Reshaping a minibinder against subtilisin inhibitor 1

The surface that our binder covered lay across the strands of subtilisin inhibitor 1, a protein from grasses, and reached onto a neighboring helix and loops. It offered a hydrophobic patch of valine, phenylalanine and proline, some backbone open to hydrogen bonding, and positive charge from an arginine and a lysine.

The target's sequence was: MCVLLSPCNFSIILPWISRSSIFSAEMGDAKSSWPELLGAPSEVAKQKILSDRPDVRVFVVPVGNNVTGDFNDKRVRVFVNTRGDVARVPNIG

The binder, a helical protein of 65 residues, began as: SPSSMMEKFVKEVAEKGKKEGGDYKSVYKVARSIAKRVTKGKLPPDDFEELVSEATQRAMKRINS

In silico complex, binder last:
């Protein structure tokens, strides 16, 4: 079922091979947390996040730095220790 | 050129960041300071933060190589 546009007909959903790019719009099932990246080098973490979610911007920030308290569903902050390794689970927000 | 400018920026961040401690936080602070100077507050906030993040990562790679 197509939820983004008014009438979603069979022809759009079904020709089939190229539909992955349309459904990259990620409808609530999108990965939003990367617990597997704890301890990884920040460059590895950034690459993985962008591979899973090409629609987000990634900001690598040292732990303890002030950041805004707002929510942004197109942002992932990667908090790193002094070595540049991921120190917190990265999340959308 | 933009590519040459970014390389010069990263090199300066790496050199000064190493003097300040060479750890991620020290290099990040340096990157932010230099970015403020070179962009003159003209970048939108998210573009500025992404620039600082990218420059820090590249500078750390230079320091640790």
């Amino acid at each position: 079922m197509c939820v983004l546009l008014s009438p979603c007909n069979f022809s759009i959903i079904l020709p089939w091979i190229s539909r992955s790019s349309i459904f990259s719009a990620e409808m609530g099932d999108a990965k939003s947390s990367w617990p597997e990246l704890l301890g990884a080098p920040s460059e590895v973490a950034k690459q993985k996040i962008l591979s899973d979610r090409p629609d987000v911007r990634v900001f690598v920030v040292p732990v303890g730095n002030n950041v805004t308290g707002d929510f942004n569903d197109k942002r992932v902050r990667v908090f790193v220790n002094t070595r540049g390794d991921v120190a917190r689970v990265p999340n959308i927000g | 050129s933009p590519s040459s400018m970014m390389e010069k920026f990263v090199k300066e961040v790496a050199e000064k960041g190493k003097k300040e401690g060479g750890d991620y936080k020290s290099v990040y602070k340096v990157a932010r300071s230099i970015a403020k100077r070179v962009t003159k507050g003209k970048l939108p906030p998210d573009d500025f933060e992404e620039l600082v993040s990218e420059a820090t990562q590249r500078a750390m790679k230079r320091i640790n190589s």

Every structure and binding outcome here was computed, and none was measured in an experiment. At each step, a script made one or two mutations in the best design so far.

We began with K8R/V27A, and the predicted effect was weaker binding. Neither Lys8 in the binder's first helix nor Val27 in its second held a steady contact with the target, and nor did their replacements. The binder did shift, but the contacts left the loss unexplained, and the starting design stayed.

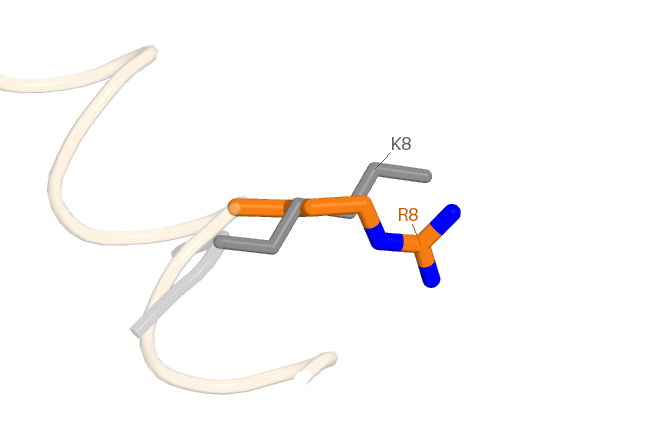
K8R is shown with the old side chain gray and the new one orange; target residues, blue in close-ups, are too distant to appear here. These views use one predicted model apiece and draw its polar contacts as dashes; a bond that most other predictions lack is treated as absent in the text.

Y24L, in the second helix, was predicted to be strongly unfavorable for binding. The binder's Tyr24 had rested against the target's Val60, Val80, Thr82 and Gly84, with a backbone-to-backbone hydrogen bond to Thr82. Leucine kept only the contact with Val80. A flat ring probably fitted this site better than a branched chain did.

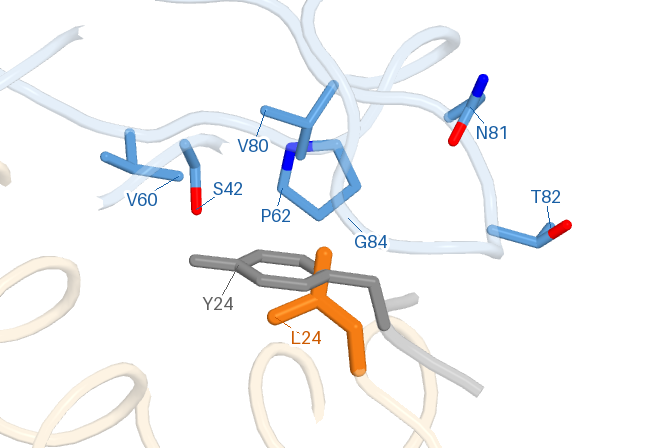
Y24L is shown among target residues including Val60, Val80, Thr82 and Gly84.

The computed effect of D23H/D47L on binding was sharply negative. Asp23, in a binder loop, had touched the target's Thr82, while Asp47, in the third helix, had formed a salt bridge with the target's Arg57. Leucine could not supply that charge, but the variant could not be placed reliably on the target, so the cause remained uncertain.

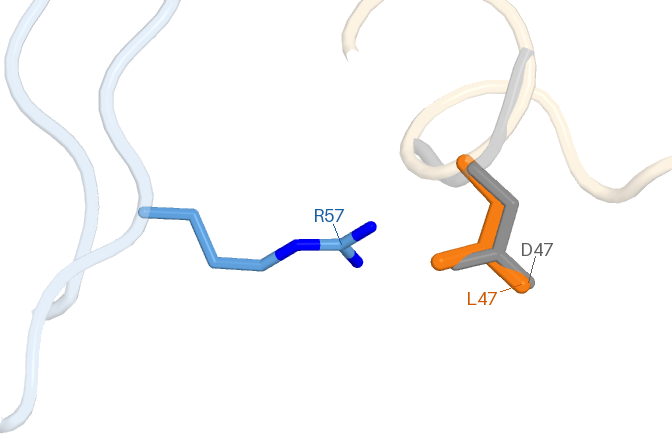
D47L is shown beside target Arg57, with the variant laid onto the earlier design's pose.

Grafting D46K/D47E onto the best design so far was predicted to loosen its grip greatly. The binder's Asp46 had lain against the target's Phe59 and made a backbone hydrogen bond to Arg57, the partner of binder Asp47. Again, no trustworthy complex emerged. Lysine may have been repelled by the arginine, though its effect could not be separated from that of the longer acid next door.

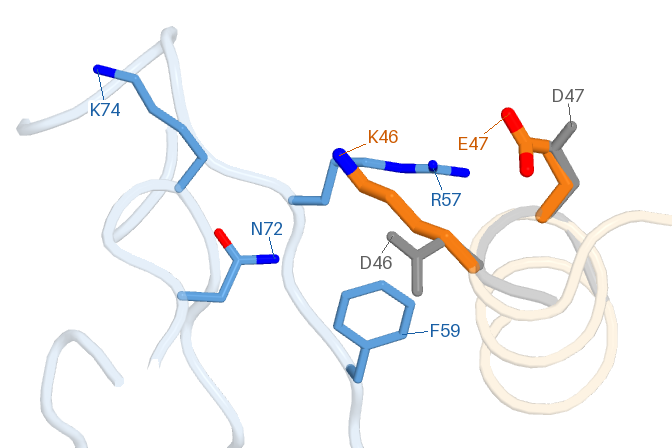
D46K/D47E is overlaid on the earlier pose, near target Arg57, Phe59, Asn72 and Lys74.

E50S was expected to be very detrimental to binding the target. The binder's Glu50 had formed a salt bridge with the target's Arg57 and leaned on Phe59. Serine hardly reached either, and the binder moved. This position seemed to need a side chain long enough to meet those two residues.

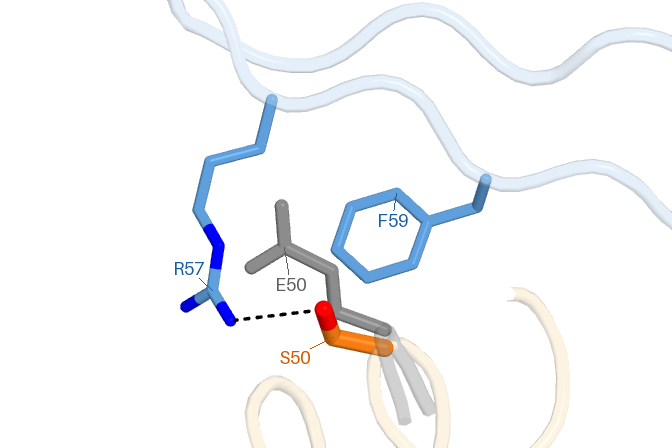
E50S is shown with target Arg57 and Phe59.

The predicted effect of K25F/Y28M was much weaker binding. The binder's Lys25 and Tyr28 had both met the target's Pro62. Their replacements did too, and phenylalanine added Val80, Asn81 and Thr82. But the binder shifted, and its Ser53 lost a hydrogen bond to the backbone of target Val60. The extra packing may have come at the expense of the overall fit.

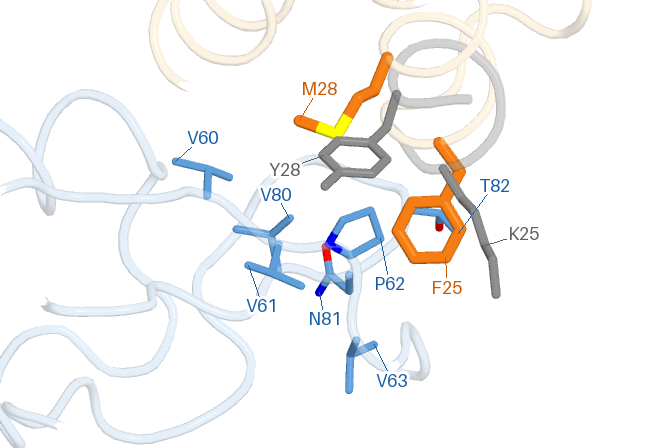
K25F/Y28M is shown with target residues including Val60, Pro62, Val80 and Thr82.

Y28S/S53W came out as highly unfavorable for predicted binding, with no dependable placement of the binder. One mutation removed the ring that met the target's Pro62, and the other replaced the small serine bonded to the target's Val60 backbone with a bulky tryptophan. Lost packing, crowding or both could have been responsible.

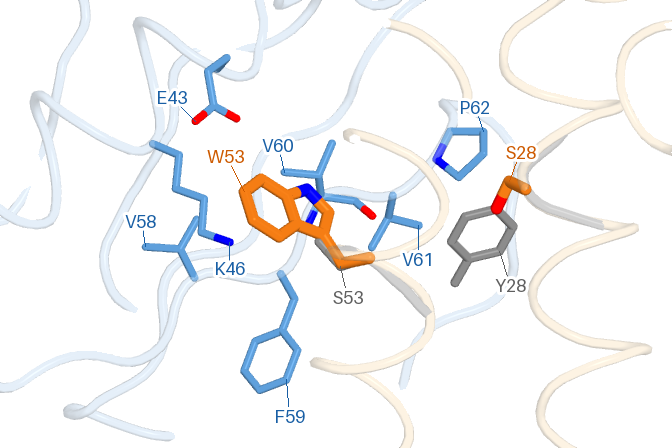
Y28S/S53W is overlaid on the earlier pose, near target residues including Phe59, Val60 and Pro62.

The modelled effect of D23Y on binding was strongly negative. Like aspartate, tyrosine touched the target's Thr82. Elsewhere, the target's Pro62 traded the binder's Lys25 for Tyr24, and binder Lys61 met target Glu43. Bulk in this loop may have been unwelcome, but the contacts did not explain so large a loss. The starting design still stood.

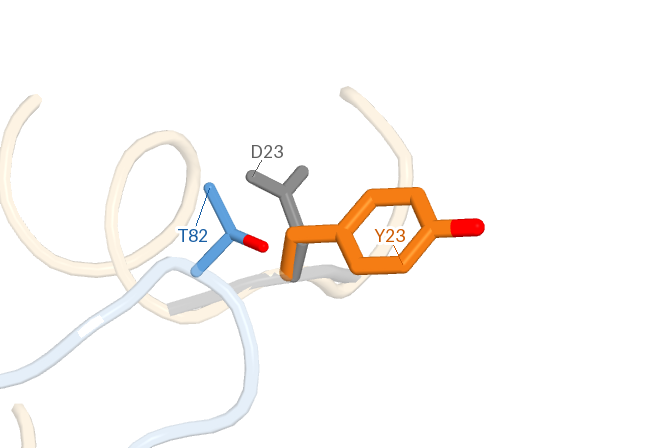
D23Y is shown beside target Thr82, with the old binder laid onto the new pose.

Adding Y24F/K25T was predicted to improve the binder's grip. Phe24 kept all of the tyrosine's contacts, including the backbone bond, and also reached the target's Pro62, which Thr25 touched as lysine had. Binder Tyr28 gained target Val61, while binder Gln57 lost its hydrogen bond to target Ser42. A less polar ring and a shorter neighbor may have settled better on the hydrophobic patch, though neither could be credited alone. Both mutations were carried forward.

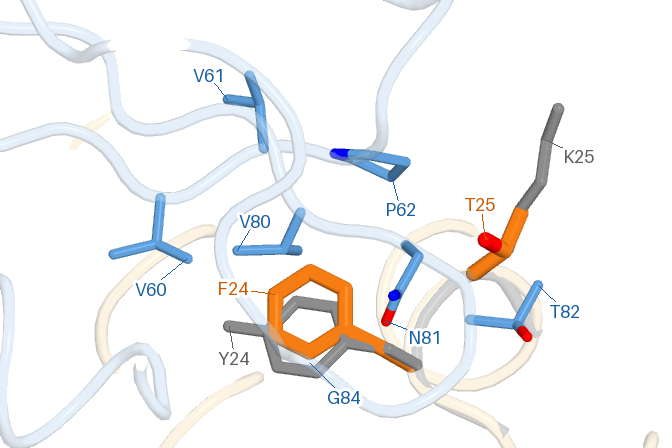
Y24F/K25T is shown with target residues including Val60, Pro62, Val80 and Thr82, with the old binder laid onto the new pose.

Relative to that design, Q57M was computed to be beneficial for binding. Glutamine, in the third helix, had been left touching only the target's Val60. Methionine kept that contact and added Ser42 and Lys46 on the target's helix as the binder shifted. Its flexible, nonpolar chain probably filled the space between strand and helix better than an amide could. Q57M joined the best design so far.

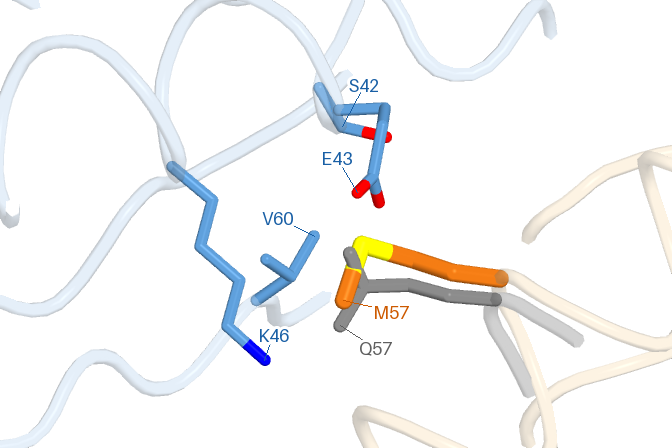
Q57M is shown with target Ser42, Glu43, Lys46 and Val60.

With D47Q/E54A, the expected effect was weaker binding. Two salt bridges disappeared: Gln47 only grazed the target's Arg57, and Ala54 let go of the target's Lys46. The binder's Asp46 took up a salt bridge with Arg57 but lost its backbone bond there and its contact with Phe59, while binder Met57 gained target Glu43. This step alone could not apportion the loss, and the pair was dropped.

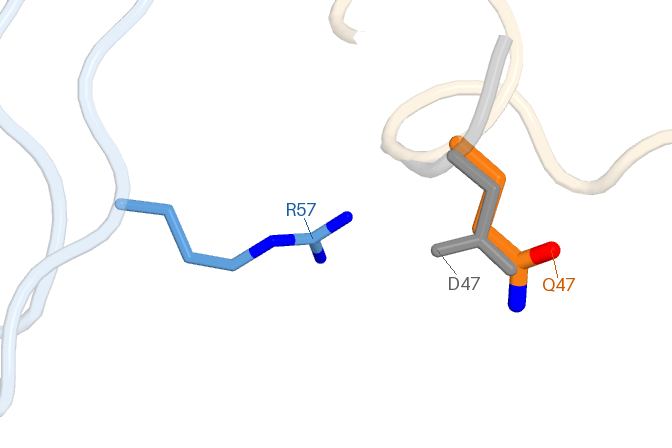
D47Q is shown beside target Arg57.

K11R/S33R was predicted to be roughly neutral for binding. These positions, in the binder's first and second helices, had no lasting contact with the target before or after, which probably explained the indifference. Neither mutation was kept.

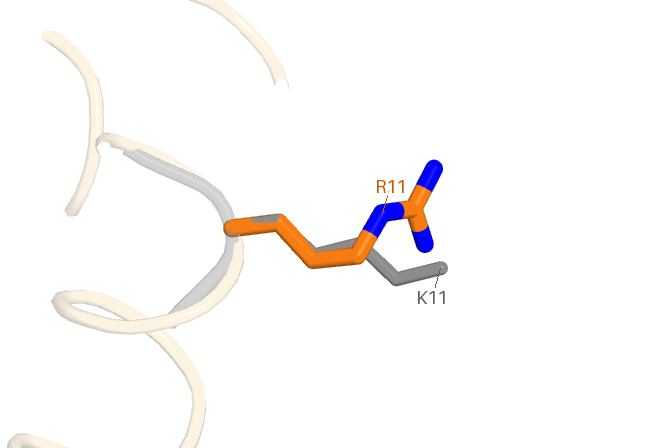
K11R is shown with the old binder laid onto the new pose and no target residue near enough to draw.

The computed effect of D23S on binding was about neutral, and it was not adopted. Serine touched the target's Thr82 just as aspartate had. Set beside the tyrosine result, this suggested that small size mattered more than charge in this binder loop.

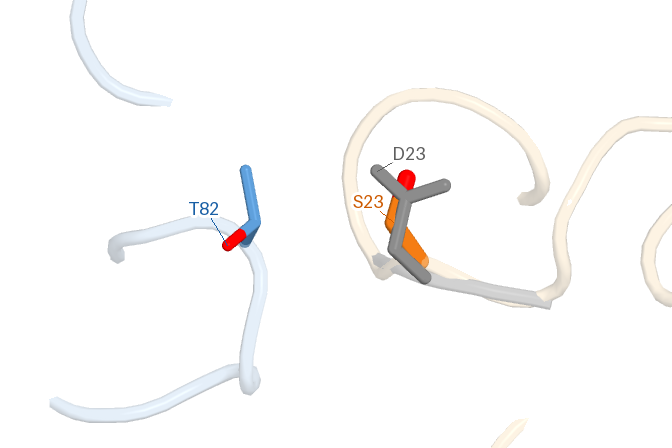
D23S is shown beside target Thr82.

Grafting on F24L/E49L was expected to loosen the grip severely. Leu49 kept the glutamate's contact with the target's Phe59 and added Val61. Leu24, however, lost the target's Val60 and Thr82, backbone bond included, and the binder's Asp23 and Thr25 came away from their partners too. Gains elsewhere, including a salt bridge from binder Asp46 to target Arg75, did not compensate. Given Y24L, the missing ring was the likelier cause.

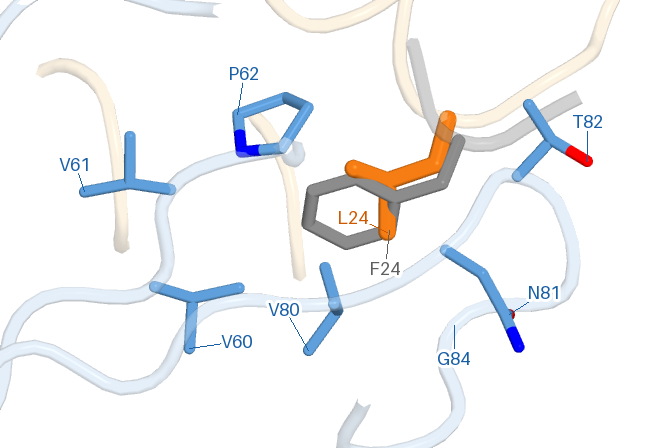
F24L is shown among target residues including Val60, Pro62, Val80 and Thr82.

E49Y/M57N was predicted to be highly detrimental to binding, compared with the best design so far. Tyr49 still lay against the target's Phe59, but Asn57 only brushed Ser42, Lys46 and Val60, where methionine had packed. The binder's Ser53 also lost contact with Phe59. The short, polar asparagine was a plausible cause, though the tyrosine could have contributed.

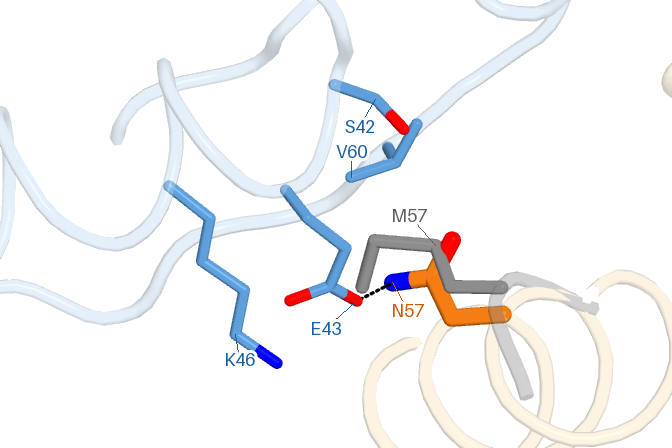
M57N is shown with target Ser42, Glu43, Lys46 and Val60.

E54A on its own made predicted binding neither much stronger nor much weaker, and it was not kept. The salt bridge to the target's Lys46 vanished, and binder Met57 again picked up target Glu43. That bridge therefore looked dispensable, and the earlier loss with D47Q/E54A pointed toward D47Q, alone or in combination.

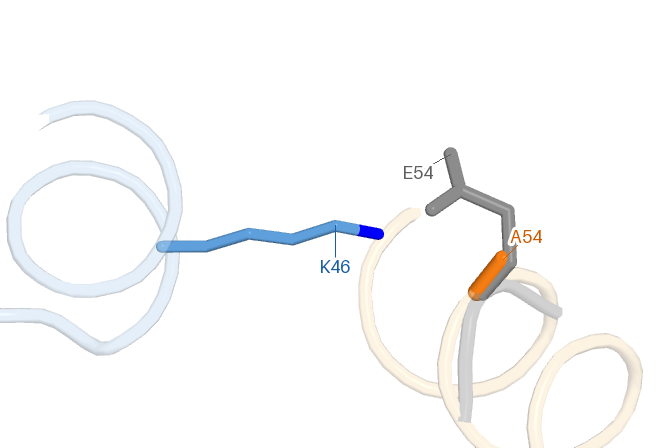
E54A is shown beside target Lys46.

F24H was modelled as close to neutral for binding. Histidine gave up the target's Val60 and Pro62 but held Val80, Thr82, Gly84 and the backbone bond. All three rings tried here preserved that bond, whereas leucine lost it both times, suggesting that a flat shape counted for more than hydrophobicity. Phe24 stayed in the binder.

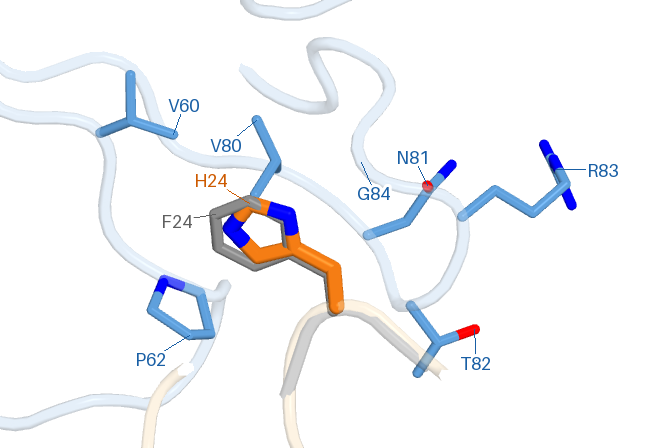
F24H is shown among target residues including Val60, Pro62, Val80, Thr82 and Gly84.

The predicted effect of Y28F/E50Y on binding was essentially neutral, and the pair was left out. Phe28 kept the target's Pro62 and also met Val61 and Asn65. Tyr50 lost the salt bridge but lay against the target's Arg57 and Phe59, which serine had scarcely reached. Elsewhere, the binder's Arg32 bonded to target Asn65, its Phe24 lost packing against target Thr82, and its Asp46 left Arg57 and Phe59 for the target's Asn72, near the like-charged Asp70. Gains and losses may have cancelled.

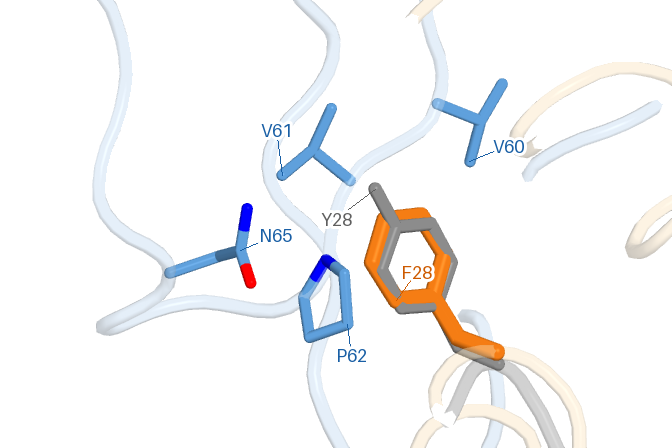
Y28F is shown with target Val60, Val61, Pro62 and Asn65.

The best design overall carried Y24F/K25T/Q57M. It was predicted to bind far better than the start, and its interface was modelled with confidence.

Its sequence was: SPSSMMEKFVKEVAEKGKKEGGDFTSVYKVARSIAKRVTKGKLPPDDFEELVSEATMRAMKRINS

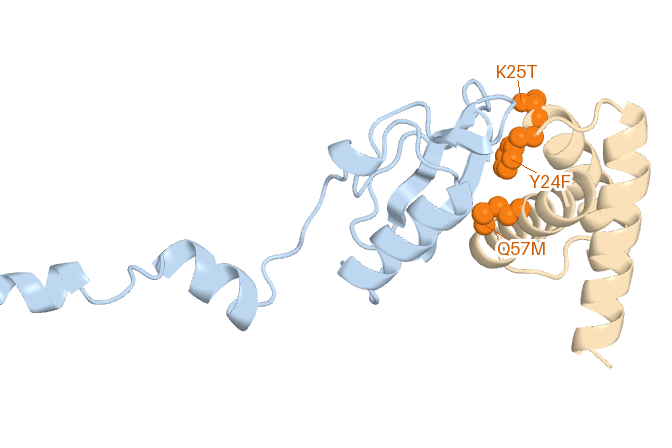
The whole final complex is shown with the target pale blue, the binder pale orange and the side chains that differ from the start as orange spheres.

So what did this target want from a binder? The predictions favored an aromatic ring at binder position 24, seated against the target's Val80 and Gly84 with a backbone bond to Thr82. Around it, they favored a small residue at 23, with threonine at 25 and a ring at 28 against the target's Pro62, although those last two positions were only ever changed in pairs.

Along the binder's third helix, they favored methionine at 57, spanning the target's Val60, Ser42 and Lys46, and a side chain at 50 large enough to reach the target's Arg57 and Phe59. Paired mutations also argued for keeping the binder's Asp46 and Asp47 beside that arginine and its Ser53 against the target's backbone, whereas its Glu54 appeared optional. What the predictions advised against was leucine at 24, bulk at 23 and a very short side chain at 50, along with, less certainly, positive charge at 46, loss of the acid at 47, bulk at 53 and a short polar residue at 57.